SpaK is a chaperone of a bacterial type III secretion system. The site addressed here comprised an exposed β-strand edge, the adjoining face of the sheet and the surrounding loops, and the starting design was a minibinder of 89 residues.

Target sequence: MQYIDIATLVKDALLSGGCAADMIGDLDSHSTIALDFNWSPTIYVGRRDDDIWLWSRLCEYHENSVDLHAASLLKEMMKKLSWVRNDHLCFNEDQGYLELRGLVALSALEDGEKFREALEGFLERADTFRALLK

Starting binder sequence: MLPRLIEEFTVEDPDDPAGSLIVKAFLDEDTGRLSLAVRRPNPDDDGGSRISVSASQPSVPVASEEEARRIARELAAAILAREAARRAQ

Backbone model:
């Protein structure tokens, strides 16, 4: 597929959601973009080869907490998401943190509005998983 | 591998707390490059939901994660100094 300019895509998504243009700093399509929220986990947007990923640190990784909530986590992870390639997000552990990761579907990269929907969806999923782990 | 968030820190300007920098440092182990996402503090006194977007900085080559952590702090300090100098004009 064609080259995806994630800096432009993120900028267009934020503008379509009502973010003022002057609130958006210089973005680089070859660097990880961080979207910080007051009450939600940070969303990271990054390119790996031709793939666009979203990811977020949900909380510190505690095996006992994951074990306690495993059934709920699994059921929530089974929900299909049209903006994720192969329908499902995944978990990862890195540096003592539990991460939520998603490979963005090509259809969600078509324009800023579709990407905004993917970002909003990812944020909702991140909030949901973090709440389950409390 | 996706770039790893190896460090997150604040570089404070004691003379201008609003000019402090919030820094996230990413190490791309596949390319051996460090990149920074940098922003200023967002005021929370309104209590509303807000989005803050970090400005990307050009990546730099690094030889190790230890070097990446050291250079991230050096670059962040340099960025703060340049921003402070610009505001003083």
């Amino acid at each position: 597929m064609q080259y995806i300019d994630i800096a432009t895509l993120v900028k267009d998504a934020l503008l379509s959601g009502g973010c003022a243009a002057d609130m958006i700093g210089d973005l680089d399509s070859h660097s990880t973009i961080a979207l910080d929220f007051n009450w939600s986990p940070t969303i990271y947007v990054g390119r790996r080869d031709d793939d666009i990923w979203l990811w977020s640190r949900l909380c510190e990784y505690h095996e006992n907490s994951v074990d306690l909530h495993a059934a709920s986590l699994l059921k929530e992870m089974m929900k299909k998401l049209s903006w994720v390639r192969n329908d499902h997000l995944c978990f990862n552990e890195d540096q003592g943190y539990l991460e939520l990761r998603g490979l963005v579907a090509l259809s969600a990269l078509e324009d800023g509005e579709k990407f905004r929907e993917a970002l909003e969806g990812f944020l909702e999923r991140a909030d949901t998983f973090r709440a389950l782990l409390k | 591998m996706l770039p790893r968030l190896i460090e997150e820190f604040t570089v404070e300007d004691p003379d201008d707390p609003a000019g402090s920098l919030i820094v996230k440092a990413f190490l791309d182990e596949d390319t051996g490059r460090l990149s920074l996402a940098v922003r200023r503090p967002n005021p929370d006194d309104d209590g509303g939901s807000r989005i803050s977007v970090s400005a990307s900085q050009p990546s730099v080559p690094v030889a190790s994660e230890e070097e990446a952590r050291r250079i991230a702090r050096e670059l962040a300090a340099a960025i703060l100094a340049r921003e402070a100098a610009r505001r003083a004009q």

In the starting model, the binder's fourth strand and the loop before it extended the target's sheet, with Arg50, Ser52 and Ser54 pairing through the backbone with target Asn38, Asp36 and Ala34. Binder Leu2, Leu5 and Phe26 lay against the sheet face. Salt bridges joined binder Lys24 and Arg39 to target Asp36, and binder Asp30 to target Arg48.

All structures and effects described here were computed by modelling the complex and rating its interface, and none was measured. Each variant was built on the best design so far, termed the incumbent, and compared with it.

## Variant 1: A55Q

The mutation A55Q came out ahead in the prediction. Ala55, in the binder's fourth strand, had only grazed target Asp26. Glutamine rested against target Leu27, Asp28, Ser31 and Ile33 and hydrogen-bonded to the backbones of Asp28 and Ser31. The neighbouring binder Ser56 left Asp28 and formed backbone hydrogen bonds with target Ser31 and Thr32. The longer side chain probably filled vacant space and helped secure this end of the strand. This variant became the incumbent.

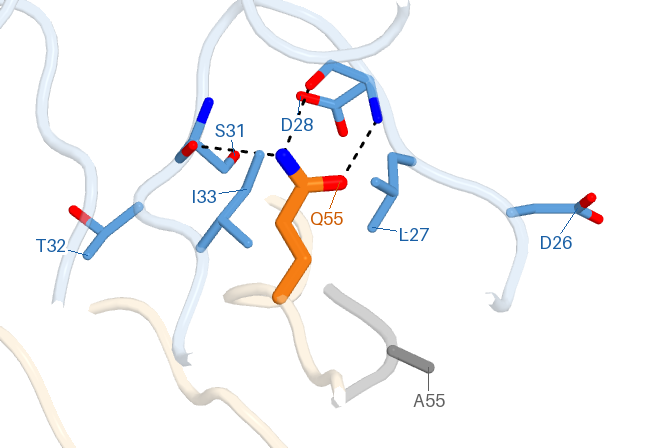
A55Q near target Leu27, Asp28, Ser31 and Ile33, with the old binder laid onto the new pose, the old side chain gray, the new one orange and target residues blue. Here and below, any dashes link polar atoms that lie close in one sampled model; the discussion ignores those that don't recur across predictions.

## Variant 2: S54E and Q55M

With S54E and Q55M together, predicted affinity decreased sharply, and neither was kept. Binder Ser54 had paired with target Ala34, and Gln55 had engaged the adjacent target loop, but the variant could not be placed reliably on SpaK. A glutamate close to target Asp36 may have been repelled, although this comparison could not separate the two mutations.

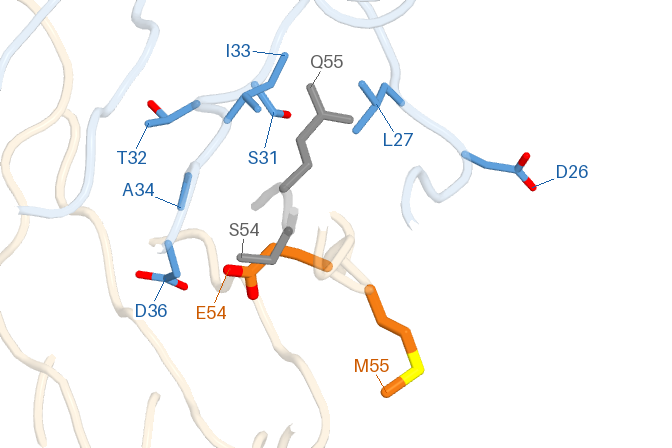
S54E and Q55M laid onto the earlier design's pose, near target Leu27, Ile33, Ala34 and Asp36.

## Variant 3: P58N

The predicted effect of P58N was positive, and the mutation was carried forward. Neither proline nor asparagine at this binder loop position made a persistent contact with the target, so the contacts offered no explanation. Relaxing proline's constraint on the backbone just beyond the fourth strand was one possible cause.

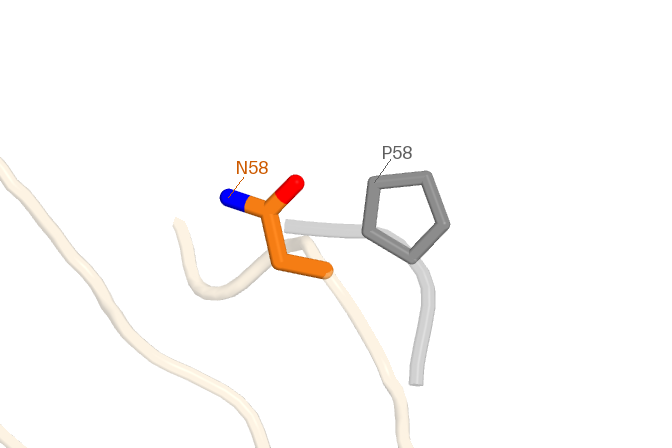
P58N in the binder, with no target residue near enough to be drawn.

## Variant 4: L2N and D30W

The variant combining L2N and D30W came out behind in the prediction and was set aside. Both positions lay in binder loops. Asn2 preserved leucine's contacts with target Gly46 and Trp53 and added a hydrogen bond to the backbone of target Arg47. Trp30 merely brushed target Arg48, with which aspartate had formed a salt bridge. Losing that charge pair could have been responsible, as could placing a polar group against the target's tryptophan.

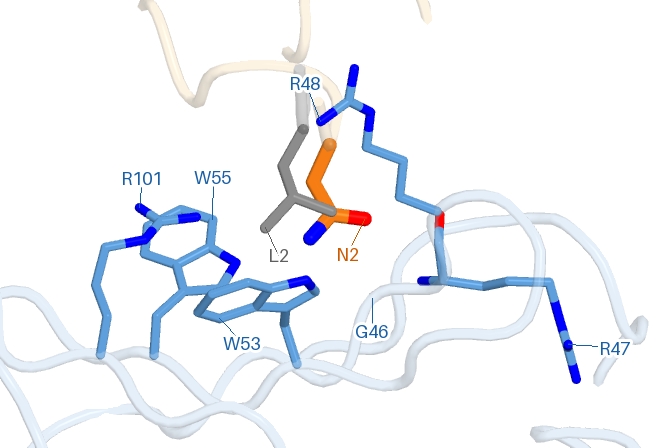
L2N beside target Gly46, Arg47 and Trp53.

## Variant 5: L5S

Computed binding went down steeply with L5S, and the incumbent stood. Leu5, in the binder's first strand, had lain against target Tyr44 and Arg57. Serine retained the backbone hydrogen bond to Arg57 but lost both packing contacts and the backbone bond to target Gln95. The size of the loss suggested that this position needed enough nonpolar bulk to cover the tyrosine ring and the aliphatic part of the arginine.

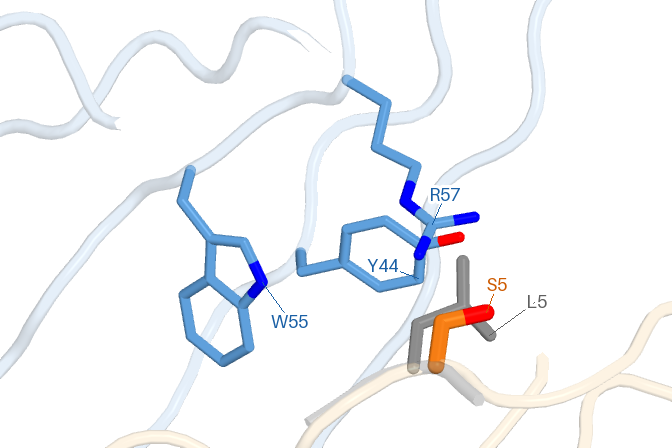
L5S with target Tyr44, Trp55 and Arg57.

## Variant 6: L2W

The L2W variant was expected to be a weaker binder and was not adopted. Tryptophan kept the contacts that binder Leu2 had made with target Gly46 and Trp53, and also reached target Arg47 and Arg48. The broader contact did not account for the decline, though the rigid indole may have fitted this surface less comfortably than leucine.

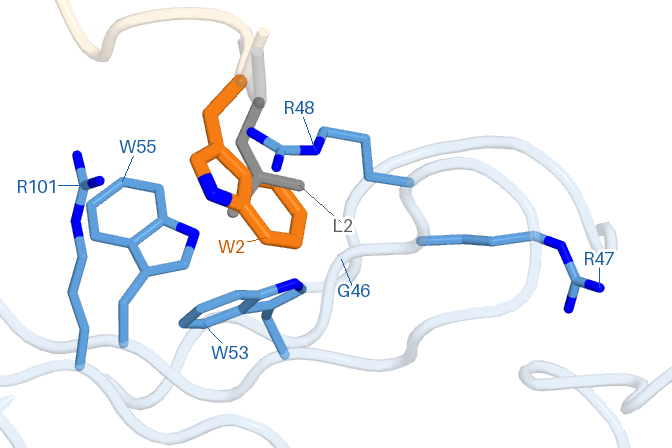
L2W among target Gly46, Arg47, Arg48 and Trp53.

## Variant 7: S52G

S52G left predicted affinity essentially unchanged, so serine stayed. Glycine maintained the pairing between the binder's fourth strand and target Asp36, while binder Leu5 and Val53 picked up contacts with target Trp55 and Ile24, respectively. Because strand pairing uses main-chain atoms, the serine side chain probably contributed little.

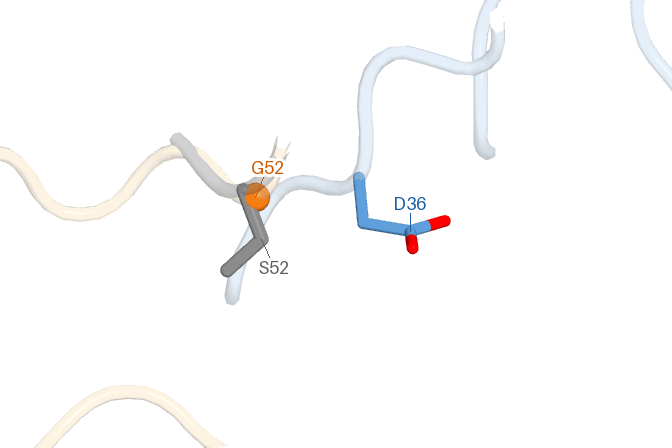
S52G opposite target Asp36.

## Variant 8: L5M

For L5M, the predicted effect was negative, and leucine was retained. Binder Met5 kept the backbone hydrogen bonds to target Arg57 and Gln95 and still met target Tyr44, but it no longer packed against Arg57. Nonpolar character alone was apparently insufficient, and a branched side chain may have spanned the two target residues better than a flexible, linear one.

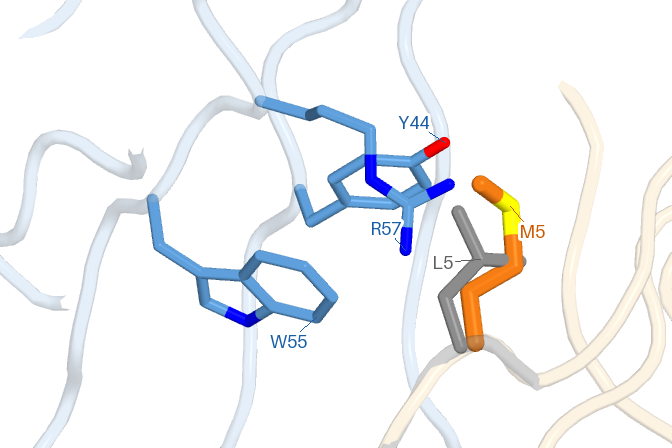
L5M near target Tyr44, Trp55 and Arg57.

## Variant 9: R4S and A77E

Predicted affinity increased when R4S and A77E were introduced, and both entered the incumbent. In the binder's first strand, the salt bridge from Arg4 to target Asp94 gave way to hydrogen bonds from Ser4 to target Asp94 and Gln95. Gln95 also gained contacts with binder Ile6 and Glu65, while losing its bond to the Leu5 backbone. Position 77, in the binder's helix, had no lasting target contact before or after. The rearrangement around Gln95 was a plausible cause, but neither mutation was tested alone.

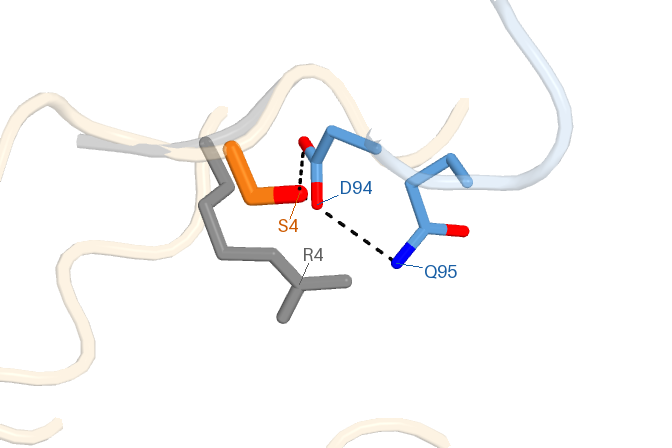
R4S next to target Asp94 and Gln95.

## Variant 10: I6L and R33E

The pair I6L and R33E came out level with the incumbent in the prediction and was not carried forward. Ile6, in the binder's first strand, had rested on target Gln95, which leucine only skimmed. Position 33, in the third strand, made no consistent target contact with either charge. Binder Gly48 gained a backbone hydrogen bond to target Asn38. Unless these changes offset one another, close packing at position 6 seemed of minor importance.

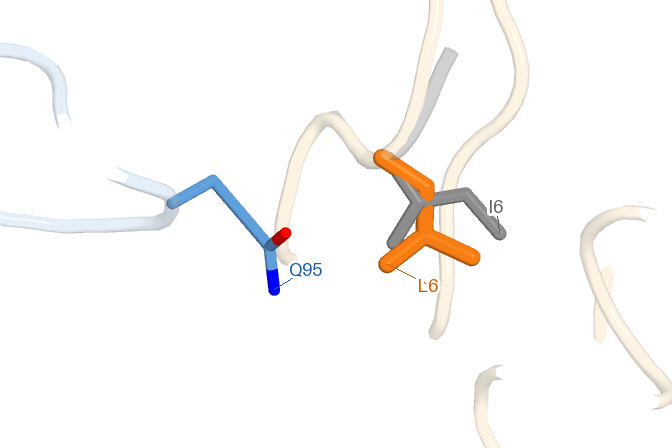
I6L alongside target Gln95.

## Variant 11: F26L and Q55M

Computed binding held roughly steady with F26L and Q55M, and the incumbent was unchanged. In the binder's second strand, Leu26 kept phenylalanine's contact with target Thr32 but lost that with Tyr44. Met55 lay against the same target residues as glutamine, namely Leu27, Asp28, Ser31 and Ile33, without the hydrogen bonds. Filling this space may therefore have mattered more than bonding within it. The tolerance of methionine here also cast suspicion on S54E in variant 2, although the backgrounds differed.

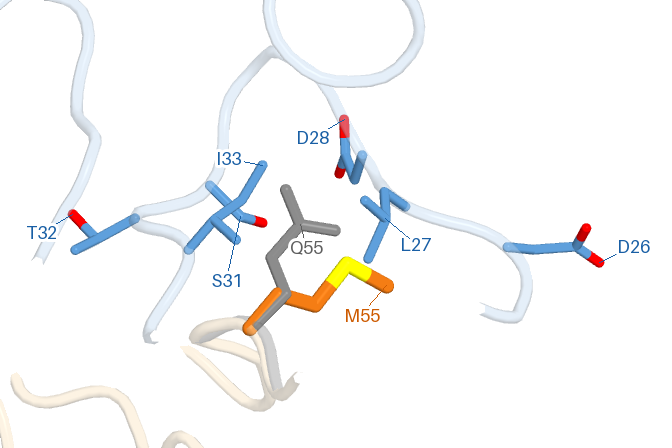
Q55M among target Leu27, Asp28, Ser31 and Ile33.

## Variant 12: L5I

The predicted effect of L5I was neutral, and leucine remained. Isoleucine reproduced the packing against target Tyr44 and Arg57 and the backbone hydrogen bond to Arg57, and binder Glu8 gained a hydrogen bond to Tyr44. Taken with the serine and methionine variants, this supported a preference at position 5 for a branched aliphatic side chain touching both target residues.

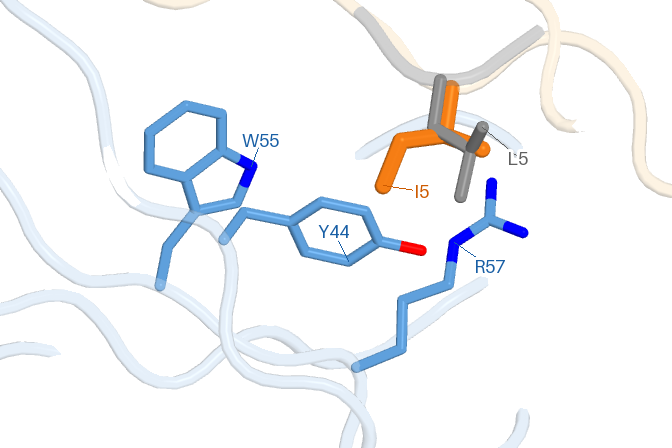
L5I beside target Tyr44, Trp55 and Arg57.

## Variant 13: R50H

The R50H variant was expected to bind about as well as the incumbent and did not replace it. Arg50, in the loop before the binder's fourth strand, had leaned on target Asn38, whereas histidine made only glancing contact with target Met23, Asp36, Phe37 and Asn38. A backbone hydrogen bond appeared between binder Gly48 and Asn38. The arginine side chain thus seemed dispensable.

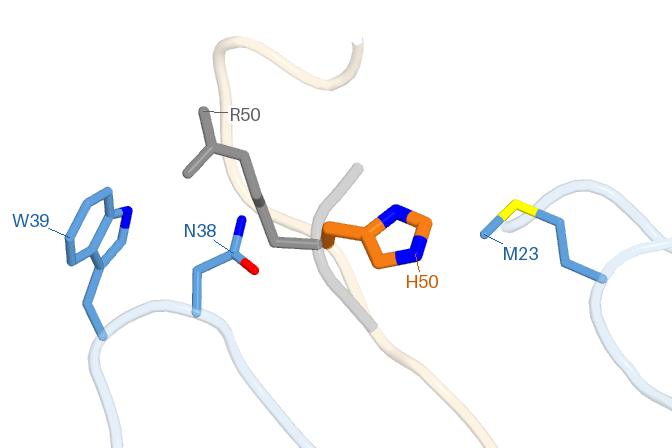
R50H with target Met23, Asn38 and Trp39.

## Variant 14: S54V

Predicted affinity decreased with S54V, and the mutation was discarded. The backbone pairing of this fourth-strand position with target Ala34 persisted, and binder Gly48 again gained its bond to target Asn38, so the contacts did not reveal the cause. Valine ordinarily suits a β-strand, yet both variants that enlarged Ser54 had fallen behind, hinting that a small side chain was preferred here.

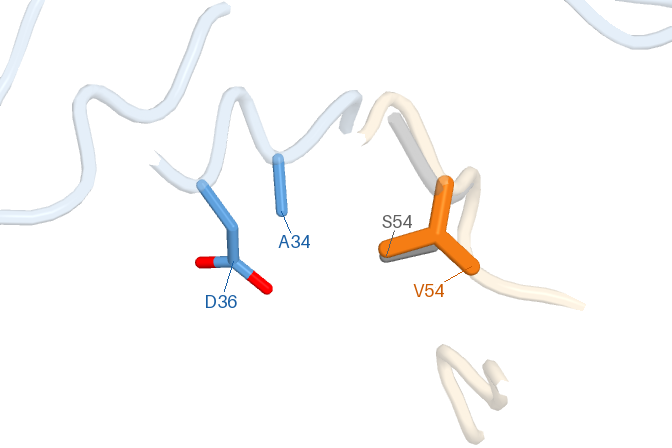
S54V near target Ala34 and Asp36.

## Variant 15: S49R and S56A

Computed binding went up with S49R and S56A, and this variant became the incumbent. The mutations lay in the loops at either end of the binder's fourth strand. Ser49 had lacked a stable target contact, but arginine lay against target Trp39, possibly benefiting from the attraction between a cation and an aromatic ring. Nearby, the backbones of binder Gly48 and Arg50 gained hydrogen bonds to target Asn38. Ala56 gave up serine's side-chain bond to target Thr32 while keeping the backbone bonds to Ser31 and Thr32. The gain could not be assigned to either mutation alone.

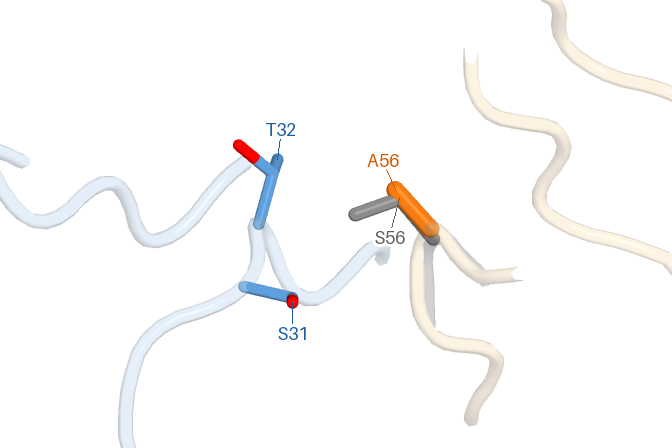
S56A beside target Ser31 and Thr32.

## Variant 16: L2E and F26H

The combination of L2E and F26H came out far behind in the prediction and was rejected. In the incumbent, binder Leu2 had covered target Gly46 and Trp53, and binder Phe26 had covered target Thr32, Tyr44 and Trp55. No dependable arrangement of the mutated complex emerged, leaving its contacts unknown. Making both residues more polar probably undermined their fit to this largely aromatic surface, though their separate contributions were unresolved.

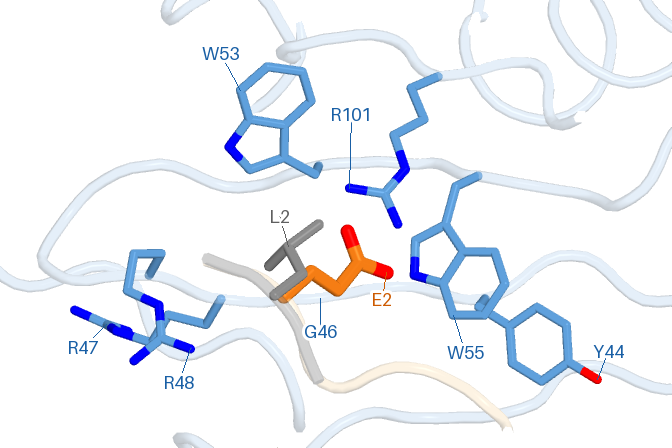
L2E laid onto the earlier design's pose, near target Gly46, Trp53 and Trp55.

## Variant 17: A56R

The predicted effect of A56R was strongly negative, so alanine was kept. Arginine still touched target Ser31 and Thr32, but alanine's backbone hydrogen bonds to both were gone. Contacts also shifted farther away, where the losses included the salt bridge from binder Glu8 to target Arg57 and the packing of binder Phe26 against target Trp55. The bulky side chain may have pried open the end of the strand pairing and displaced the binder.

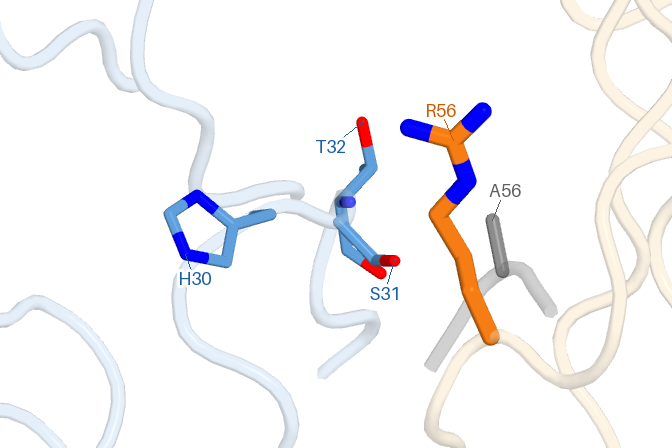
A56R with target His30, Ser31 and Thr32.

## The resulting design and the preferences of SpaK

The best design overall was variant 15, which carried R4S, S49R, A55Q, S56A, P58N and A77E. It was expected to be a much stronger binder than the starting design, and its interface was modelled with confidence.

Final binder sequence: MLPSLIEEFTVEDPDDPAGSLIVKAFLDEDTGRLSLAVRRPNPDDDGGRRISVSQAQNSVPVASEEEARRIARELAEAILAREAARRAQ

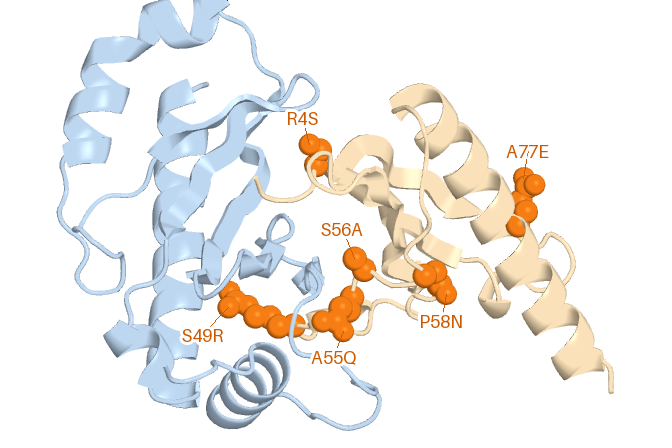
The whole final complex, with the target pale blue, the binder pale orange and the side chains that differ from the start shown as orange spheres.

The predictions favored a binder that continued the target's sheet, pairing positions 50, 52, 54 and 56 with target Asn38, Asp36, Ala34 and Thr32. Small residues suited the last three of these positions. Between them, nonpolar binder Ile51 met target Leu14, Phe37 and Trp39, and Val53 met target Leu27 and Leu35, although neither was varied. Position 55 favored a side chain long enough to reach target Leu27 and Ile33, such as glutamine. Arginine at 49 and serine at 4 each belonged to a favorable pair of mutations, and asparagine at 58 helped without steady contact.

On the sheet face, the predictions favored leucine or isoleucine at binder position 5, against target Tyr44 and Arg57, together with leucine at 2 and, less certainly, a nonpolar residue at 26. Complementary charges bordered this patch, with binder Lys24 and Arg39 facing target Asp36, binder Glu8 facing target Arg57, and binder Asp28 and Asp30 facing target Arg48. The changes to avoid, according to the models, were a small polar or unbranched residue at 5, tryptophan at 2, added bulk at 54 or 56, and polar replacements at 2 and 26 together.